The target is an AraC family transcriptional regulator from Hydrogenophaga sp. BPS33, or possibly one domain of it: MPSFSAFRLQSLMEGYDEVLEHRWEPRTFRDMHAQPFAAKAVVASGEMWLTVGDLTRQLRAGDSFEIERDVPYAERYGAEGAVCWVARRHG

The starting binder is a nanobody: QVQLQESGGGLVQPGGSLRLSCIASGRTSSDLAMGWFRQVPGKERTFVSGIDWASDVIYYVNSVKGRFTISRDRAKNTVYLQMNSLKPEDTAVYYCAAKDISDRRFYWGQGTQVTVSS

Folding the sequences together gives this model.
């Protein structure tokens, strides 16, 4: 995905309802939590570690992930933070 | 509610061109994302190209870049897909689609057949 605007348009055409760019501060940690919506995300810059269940994945720029509604996950962001592009689907 | 009506499909030889049109009617909003999907029998609809109604941000899938151009005419509430250098693999039913961001609804047209045959 070459830009946030392109990611947003494609995500909207795929049926997502909200698309946002989120900037994470260095070394931010968000312990296990769940959301009442499904999401997909792309790491636009920086890196993060995503934990779902017992498995942790390292994600760098260009990598993506999806989390279904109500699935718990944790996230930790790298020493330089990260920028993520997030699309959410509420239905 | 948004209603979508496609036109412009037909039969062309490889290397030929077609221009598809999609007229949006009913409640229209500056918060639309519009575009084109295509479907070959027995397969799922696949995204081709889209345009953000307000900002004119445009997206194309790789297989059509350089050959297809999406555009719009605000006065006519119409989105166009200019298809050049057509190939047999472009043969499909082409559907206009719209996502209304304000009500979170997704709308489809009825489709128009494009056939590229040597």
């Amino acid at each position: 995905m070459p830009s946030f605007s392109a990611f947003r348009l494609q995500s909207l055409m795929e049926g997502y309802d909200e698309v946002l760019e989120h900037r994470w501060e260095p070394r931010t940690f968000r312990d296990m939590h769940a959301q009442p919506f499904a999401a997909k995300a792309v790491v636009a810059s920086g890196e993060m570690w995503l934990t779902v269940g017992d498995l942790t994945r390292q994600l760098r720029a260009g990598d993506s992930f999806e989390i279904e509604r109500d699935v718990p996950y944790a996230e930790r962001y790298g020493a330089e933070g990260a920028v993520c592009w997030v699309a959410r689907r509420h239905g | 509610q948004v209603q979508l009506q496609e036109s412009g499909g037909g039969l062309v030889q490889p290397g030929g061109s077609l221009r598809l049109s999609c007229i949006a009617s009913g409640r229209t909003s500056s918060d639309l994302a519009m575009g084109w999907f295509r479907q070959v029998p027995g397969k799922e609809r696949t995204f081709v190209s889209g345009i953000d109604w307000a900002s004119d941000v445009i997206y194309y899938v790789n297989s059509v870049k350089g050959r297809f151009t999406i555009s719009r005419d605000r006065a006519k509430n119409t989105v166009y897909l200019q298809m050049n250098s057509l190939k047999p693999e472009d043969t499909a039913v082409y559907y206009c689609a719209a996502k209304d961001i304000s009500d979170r609804r997704f709308y489809w047209g009825q489709g128009t057949q494009v056939t590229v045959s040597s």

The site centers on a helical stretch of the target comprising S5, A6, R8, L9, Q10, L12, M13 and E14, with P2, G15 and Y16 in loops and D17 on a strand. Target L9, L12 and M13 offer a hydrophobic patch amid polar and charged neighbors. Residues are numbered sequentially along each chain, without an antibody numbering scheme. Nothing here comes from a binding experiment: every structure and outcome is a prediction. Each mutant is built on and compared with the best design so far, called the reference.

What happens with M34L, in CDR1, where the methionine only grazes target M13? The modelled interaction is essentially unchanged, and the starting design remains the reference. Leucine is just as peripheral, so exchanging these hydrophobic side chains probably alters little that the target encounters.

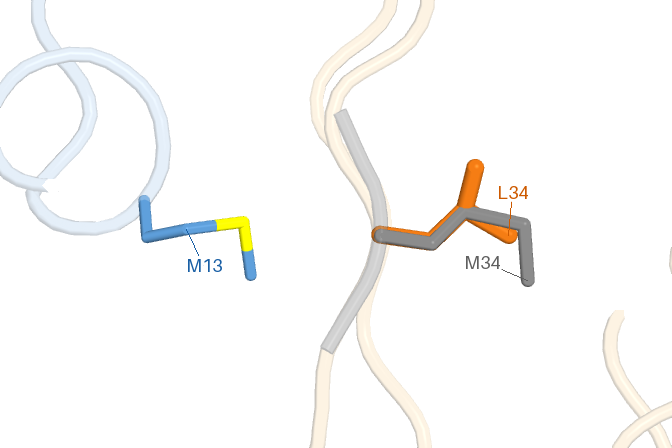
Binder mutation M34L beside target M13, with the old side chain gray, the new one orange and the target blue. In every panel, a dashed line is a polar contact in that particular model; the text counts only contacts that most of the models share.

Binder Y59, in CDR2, rests against target L9 and Q10, so what does Y59G do? The mutant is level with the reference by the score and is not kept. Glycine makes only a glancing contact with target L9, which suggests that the ring brings little net benefit.

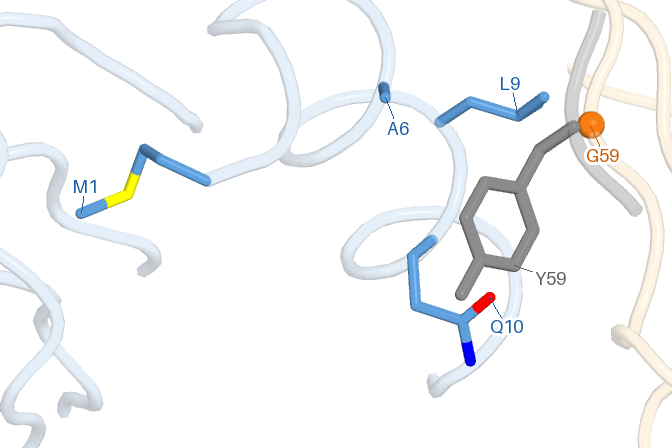
Binder mutation Y59G with target M1, A6, L9 and Q10.

How about M34L+Y59R, replacing both the methionine near target M13 and the tyrosine on target L9 and Q10? The modelled interaction gets stronger, and this mutant becomes the reference. Binder R59 lies against target A6 and L9, binder V57 gains contact with L9, and L34 stays marginal. Since M34L alone is neutral, arginine is the likely contributor, perhaps because its flexible stem can follow the helix while its charged tip stays near water.

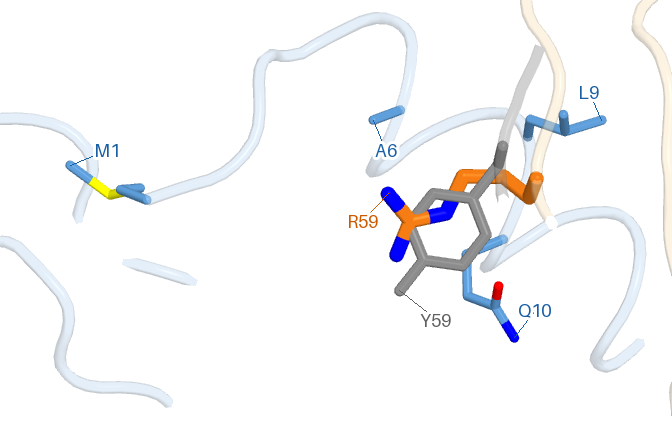
Binder mutation Y59R with target M1, A6, L9 and Q10.

In CDR3, R104 touches target D17 and H90 and forms a salt bridge with target E18. What follows from R104Y? The mutation is computed to be neutral, so the arginine stays. Tyrosine contacts the same residues and hydrogen-bonds to target E18. Apparently an uncharged polar group can stand in for the salt bridge.

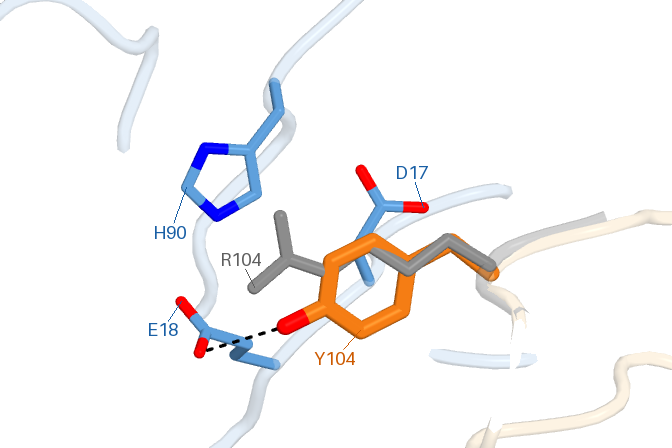
Binder mutation R104Y with target D17, E18 and H90.

What should we expect of V57T+F106M, given that binder V57 sits on target S5 and L9, and binder F106 on target M13 and G15? The score hardly separates mutant from reference, and neither mutation is retained. Threonine, similar in shape to valine, keeps the same partners, while methionine keeps only target M13. Binder R59 trades target L9 for P2 and a hydrogen bond to Q10, and binder A33 leaves target L12. These gains and losses may cancel.

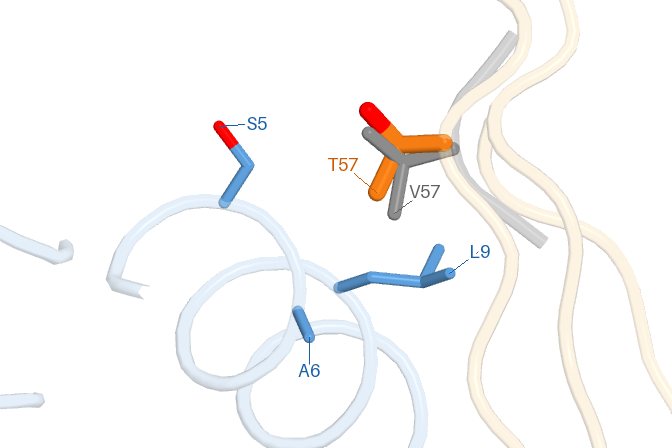
Binder mutation V57T with target S5, A6 and L9.

The small A33 of CDR1 contacts target L12. What does enlarging it with A33I do? The modelled interaction holds steady, and the reference stands. Isoleucine spans target L9, L12 and M13, binder F47 reaches L9, and binder R59 again shifts toward target P2 and Q10. However, binder D52 loses its salt bridge to target R8, and binder K99 comes off target L12, plausibly offsetting the extra hydrophobic contact.

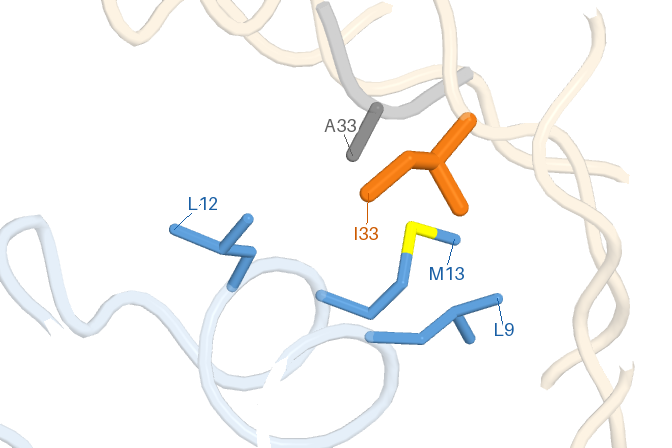
Binder mutation A33I with target L9, L12 and M13.

How does R104L fare, putting a hydrocarbon side chain where arginine meets target D17 and H90 and pairs with E18? It is inferior by the score and is dropped. Of those partners leucine retains only D17, while binder R59 moves from target L9 to Q10. Unlike arginine and tyrosine, leucine cannot donate a side-chain hydrogen bond to target E18, which may explain the difference.

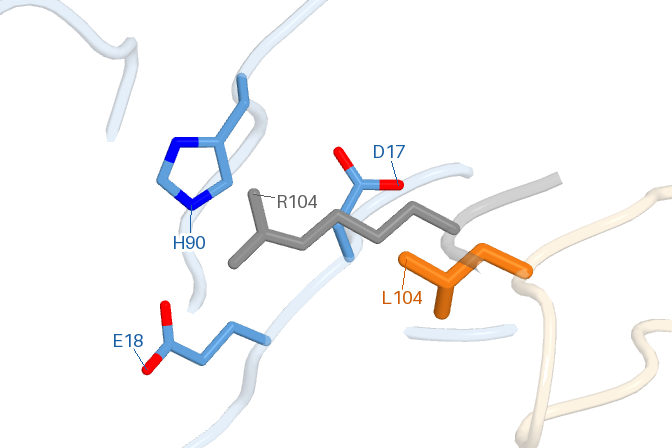
Binder mutation R104L with target D17, E18 and H90.

And R104V, which places a short, branched residue at that same position by target D17, E18 and H90? This is computed to be strongly unfavorable, and R104 remains. No reliable binding arrangement emerges, so there are no new contacts to inspect. Valine presumably lacks both the reach and the polarity that serve this acidic edge.

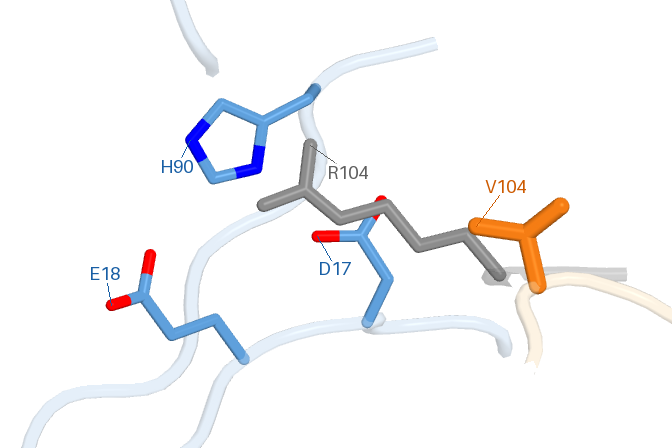
Binder mutation R104V with target D17, E18 and H90.

Also in CDR3, K99 lies against target L12 and D17 and makes a salt bridge with the latter. What is the effect of K99Q? The modelled interaction gets much weaker, and the lysine is kept. The mutant cannot be placed on the target with confidence. Glutamine is polar but shorter and uncharged, so length, charge or both probably matter.

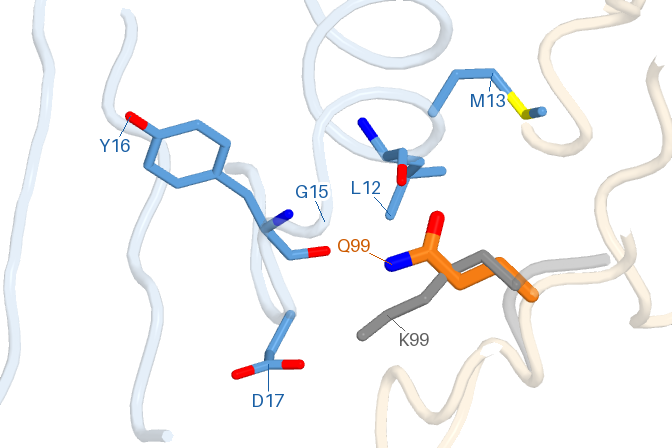
Binder mutation K99Q laid onto the earlier design's pose, with target L12, M13, G15, Y16 and D17.

Where does A33S+R59Y lead, when binder A33 touches target L12 and binder R59 touches target A6 and L9? The mutant is far inferior by the score and is discarded. Its position on the target is uncertain. A hydroxyl beside the hydrophobic patch could be costly, as could losing the arginine, but this pair cannot tell us how the blame divides.

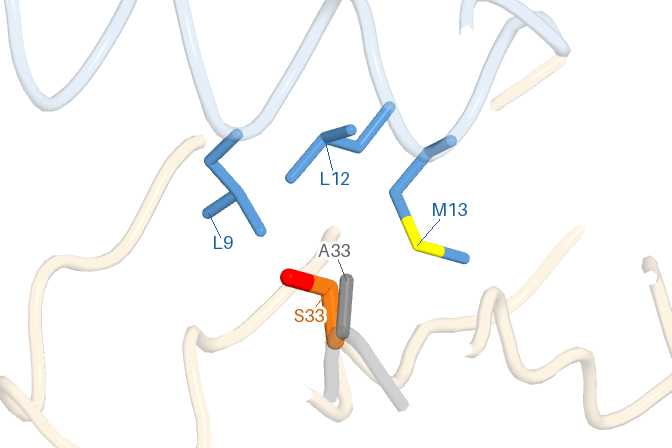
Binder mutation A33S with target L9, L12 and M13.

What if F106E puts a negative charge in place of the CDR3 ring lying on target M13 and G15? The mutation is computed to be favorable, giving a new reference. Glutamate itself only brushes target G15. Elsewhere, framework residues F37 and F47 gain contact with target E14 and binder R59 exchanges target L9 for P2, while binder A33 loses target L12 and binder D52 loses its bridge to target R8. Removing the ring may let the framework settle closer, though the contacts do not clearly explain the gain.

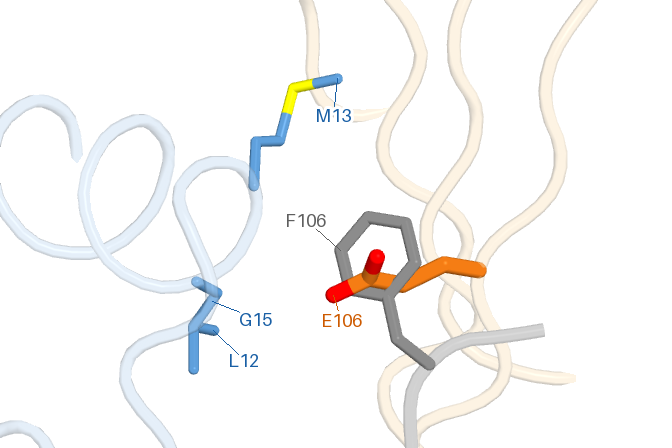
Binder mutation F106E with target L12, M13 and G15.

In CDR2, I51 scarcely reaches target L9, while R59 now contacts target P2, A6 and Q10 and hydrogen-bonds to Q10. What comes of I51P+R59Y? The modelled interaction becomes far weaker, with no dependable pose, and the reference is unchanged. Proline restricts the backbone and removes its amide hydrogen, so it might distort CDR2, but its effect cannot be separated from the loss of arginine.

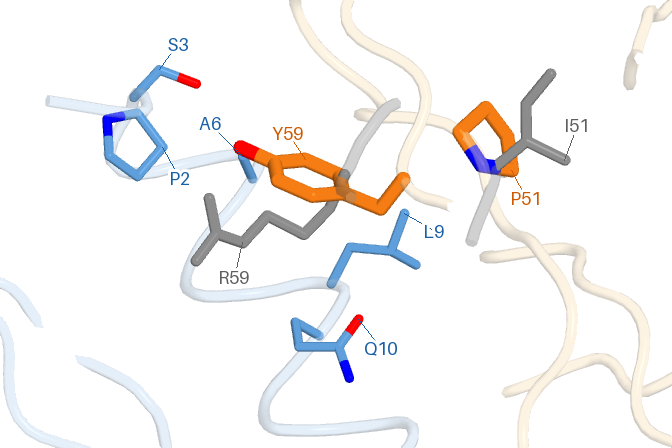
Binder mutations I51P+R59Y with target P2, S3, A6, L9 and Q10.

Binder G50 sits at the fringe of target L9 and M13, and binder K99 now hydrogen-bonds to the backbone of target L12. How does G50F+K99A compare? It is computed to be highly unfavorable and is set aside, with no trustworthy structure for the complex. Alanine cannot make lysine's hydrogen bond, which fits the K99Q result, although a ring crowded into a glycine's space could also be responsible.

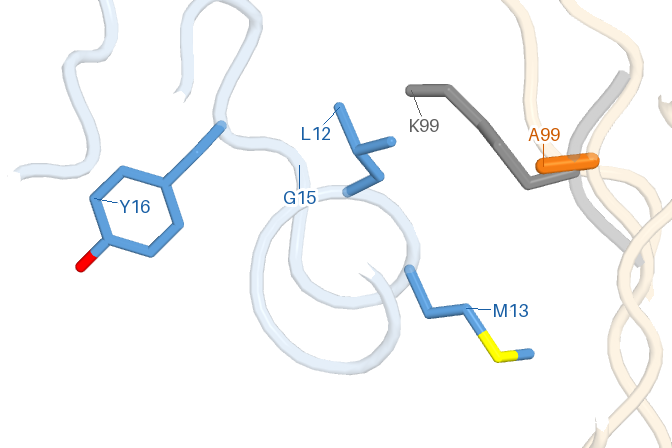
Binder mutation K99A laid onto the earlier design's pose, with target L12, M13, G15 and Y16.

What does A33S do alone, now that the alanine rests on target M13? By the score it is greatly inferior, and it is not adopted. The prediction finds no convincing placement. This time serine is isolated as the cause. Since the larger isoleucine was tolerated in an earlier reference, the likely problem is polarity: a hydroxyl gives up water and finds little compensation against hydrophobic side chains.

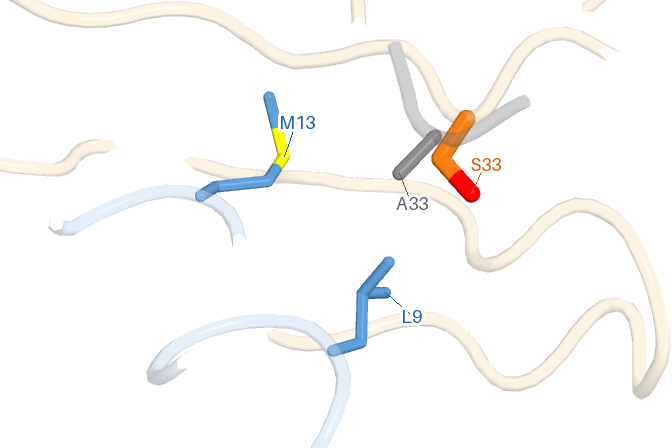
Binder mutation A33S laid onto the earlier design's pose, with target L9 and M13.

What about A33L+R59Y, changing the alanine on target M13 together with the arginine on target P2, A6 and Q10? The modelled interaction gets weaker, so the reference stays. Binder L33 covers target L9, L12 and M13. Binder Y59 touches target L9 and preserves a hydrogen bond to Q10 but misses P2 and A6, and binder F37 loses target E14. Those losses may outweigh the added packing, though neither mutation is tested alone.

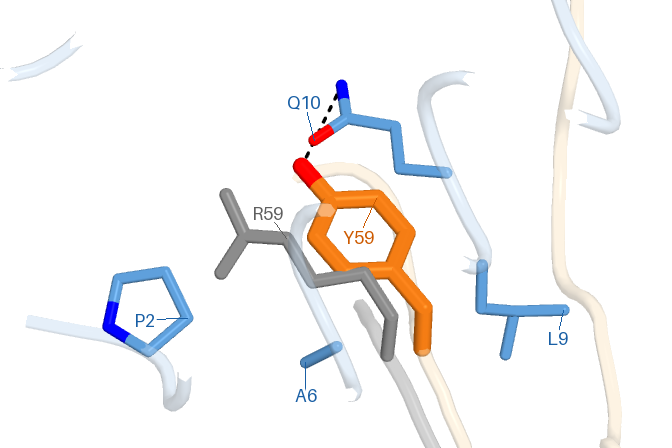
Binder mutation R59Y with target P2, A6, L9 and Q10.

With binder A33 on target M13 and binder E106 just skimming target G15, what would you predict for A33L+E106R? This mutant is superior by the score and becomes the reference. Leucine again spans target L9, L12 and M13. Binder R106 lies along target E14 and G15 and hydrogen-bonds to the backbone of M13 and E14. Binder F47 also gains target L9, and binder K99 gains target L12 and M13.

Both mutations have a plausible role, and the credit cannot be assigned to one. Leucine matches the hydrophobic patch, while arginine suits the backbone carbonyls left exposed where a helix ends. Since both charges appear at binder position 106 in improved designs, simple charge attraction is unlikely to be the whole explanation.

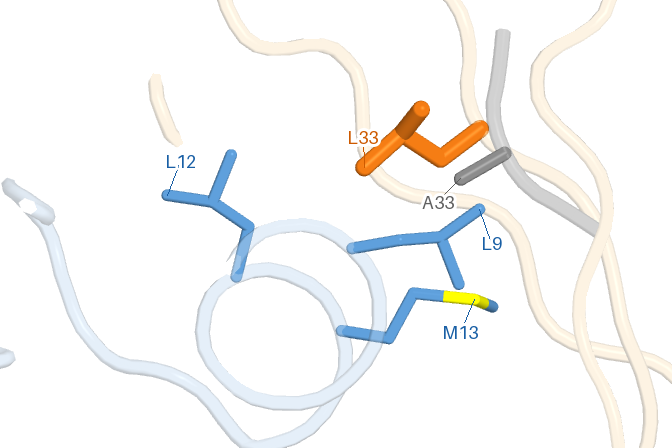
Binder mutation A33L with target L9, L12 and M13.

How does the design respond to S29T, at a CDR1 serine with no persistent target contact? The computed effect is negligible, and the serine stays. Threonine makes no lasting contact either, as one might expect of a conservative mutation away from the interface.

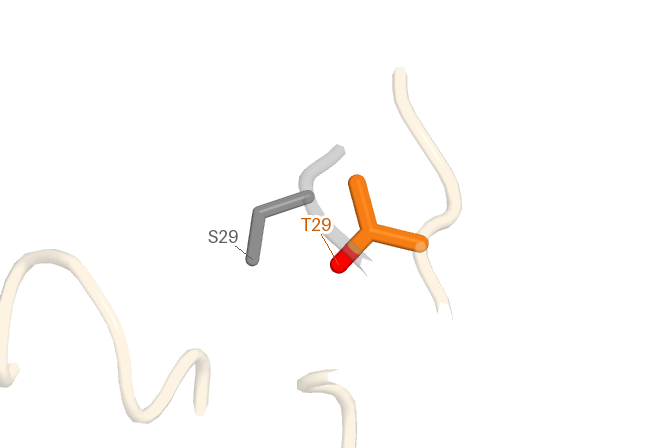
Binder mutation S29T, with no target residue close enough to be drawn.

What does G35P do, at a CDR1 glycine that lightly touches target M13? The modelled interaction gets much weaker, and the mutation is rejected. Proline does press against target M13, but the whole binder shifts. Binder F37 moves from target M13 to G15, and binder F47 loses target L9 and Q10. Binder R59 reaches target M13 and binder E44 forms a salt bridge with target R89, evidently without compensating. Proline's bulk or backbone constraint probably disturbs how the framework sits on the helix.

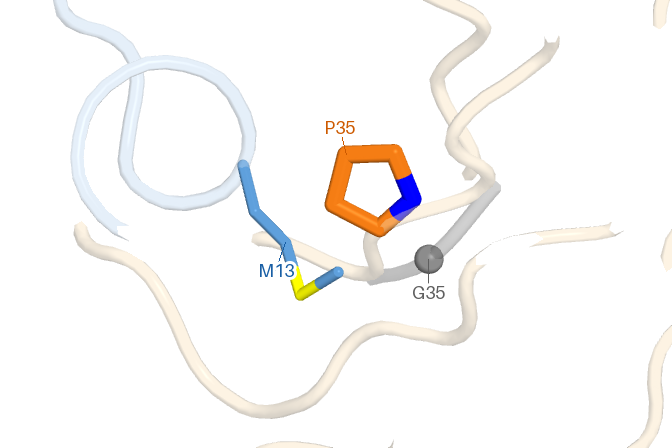
Binder mutation G35P with target M13, the old binder laid onto the new pose.

The best design overall carries A33L+M34L+Y59R+F106R relative to the start. It is far superior to the starting nanobody by the score, and its interface is predicted with confidence. Its sequence is: QVQLQESGGGLVQPGGSLRLSCIASGRTSSDLLLGWFRQVPGKERTFVSGIDWASDVIRYVNSVKGRFTISRDRAKNTVYLQMNSLKPEDTAVYYCAAKDISDRRRYWGQGTQVTVSS

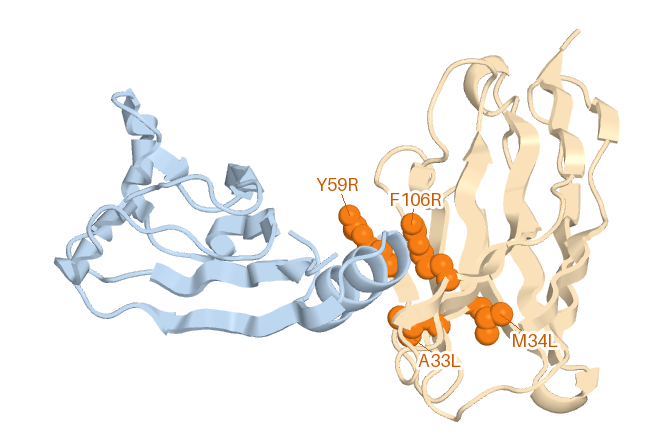
The whole final complex, with the target pale blue, the binder pale orange and the side chains that differ from the start as orange spheres.

So what does this target want from a binder? The predictions favor hydrophobic cover for target L9, L12 and M13, supplied by binder L33, F37, F47, V57 and I101. Binder position 33 accepts alanine, isoleucine or leucine, but fares badly with serine. Around this center, they favor long side chains that donate hydrogen bonds: binder R59 to target Q10, binder K99 to the backbone of target L12 and Y16, and binder R106 to the backbone of target M13 and E14. Position 106 has no apparent need for an aromatic ring. At binder position 104, arginine or tyrosine is preferred in the designs where it is varied, although R104 is not among the main contacts of the final complex.

The predictions argue against replacing binder K99, putting leucine or valine at 104, or putting proline at 35. Proline at 51, phenylalanine at 50 and a return to tyrosine at 59 are also suspect, though each does poorly only in a pair and is never tried alone. The conservative mutations at binder positions 29 and 34 make little computed difference. The favored binder keeps nonpolar side chains on the middle of the helix and lets flexible, polar ones reach its edges.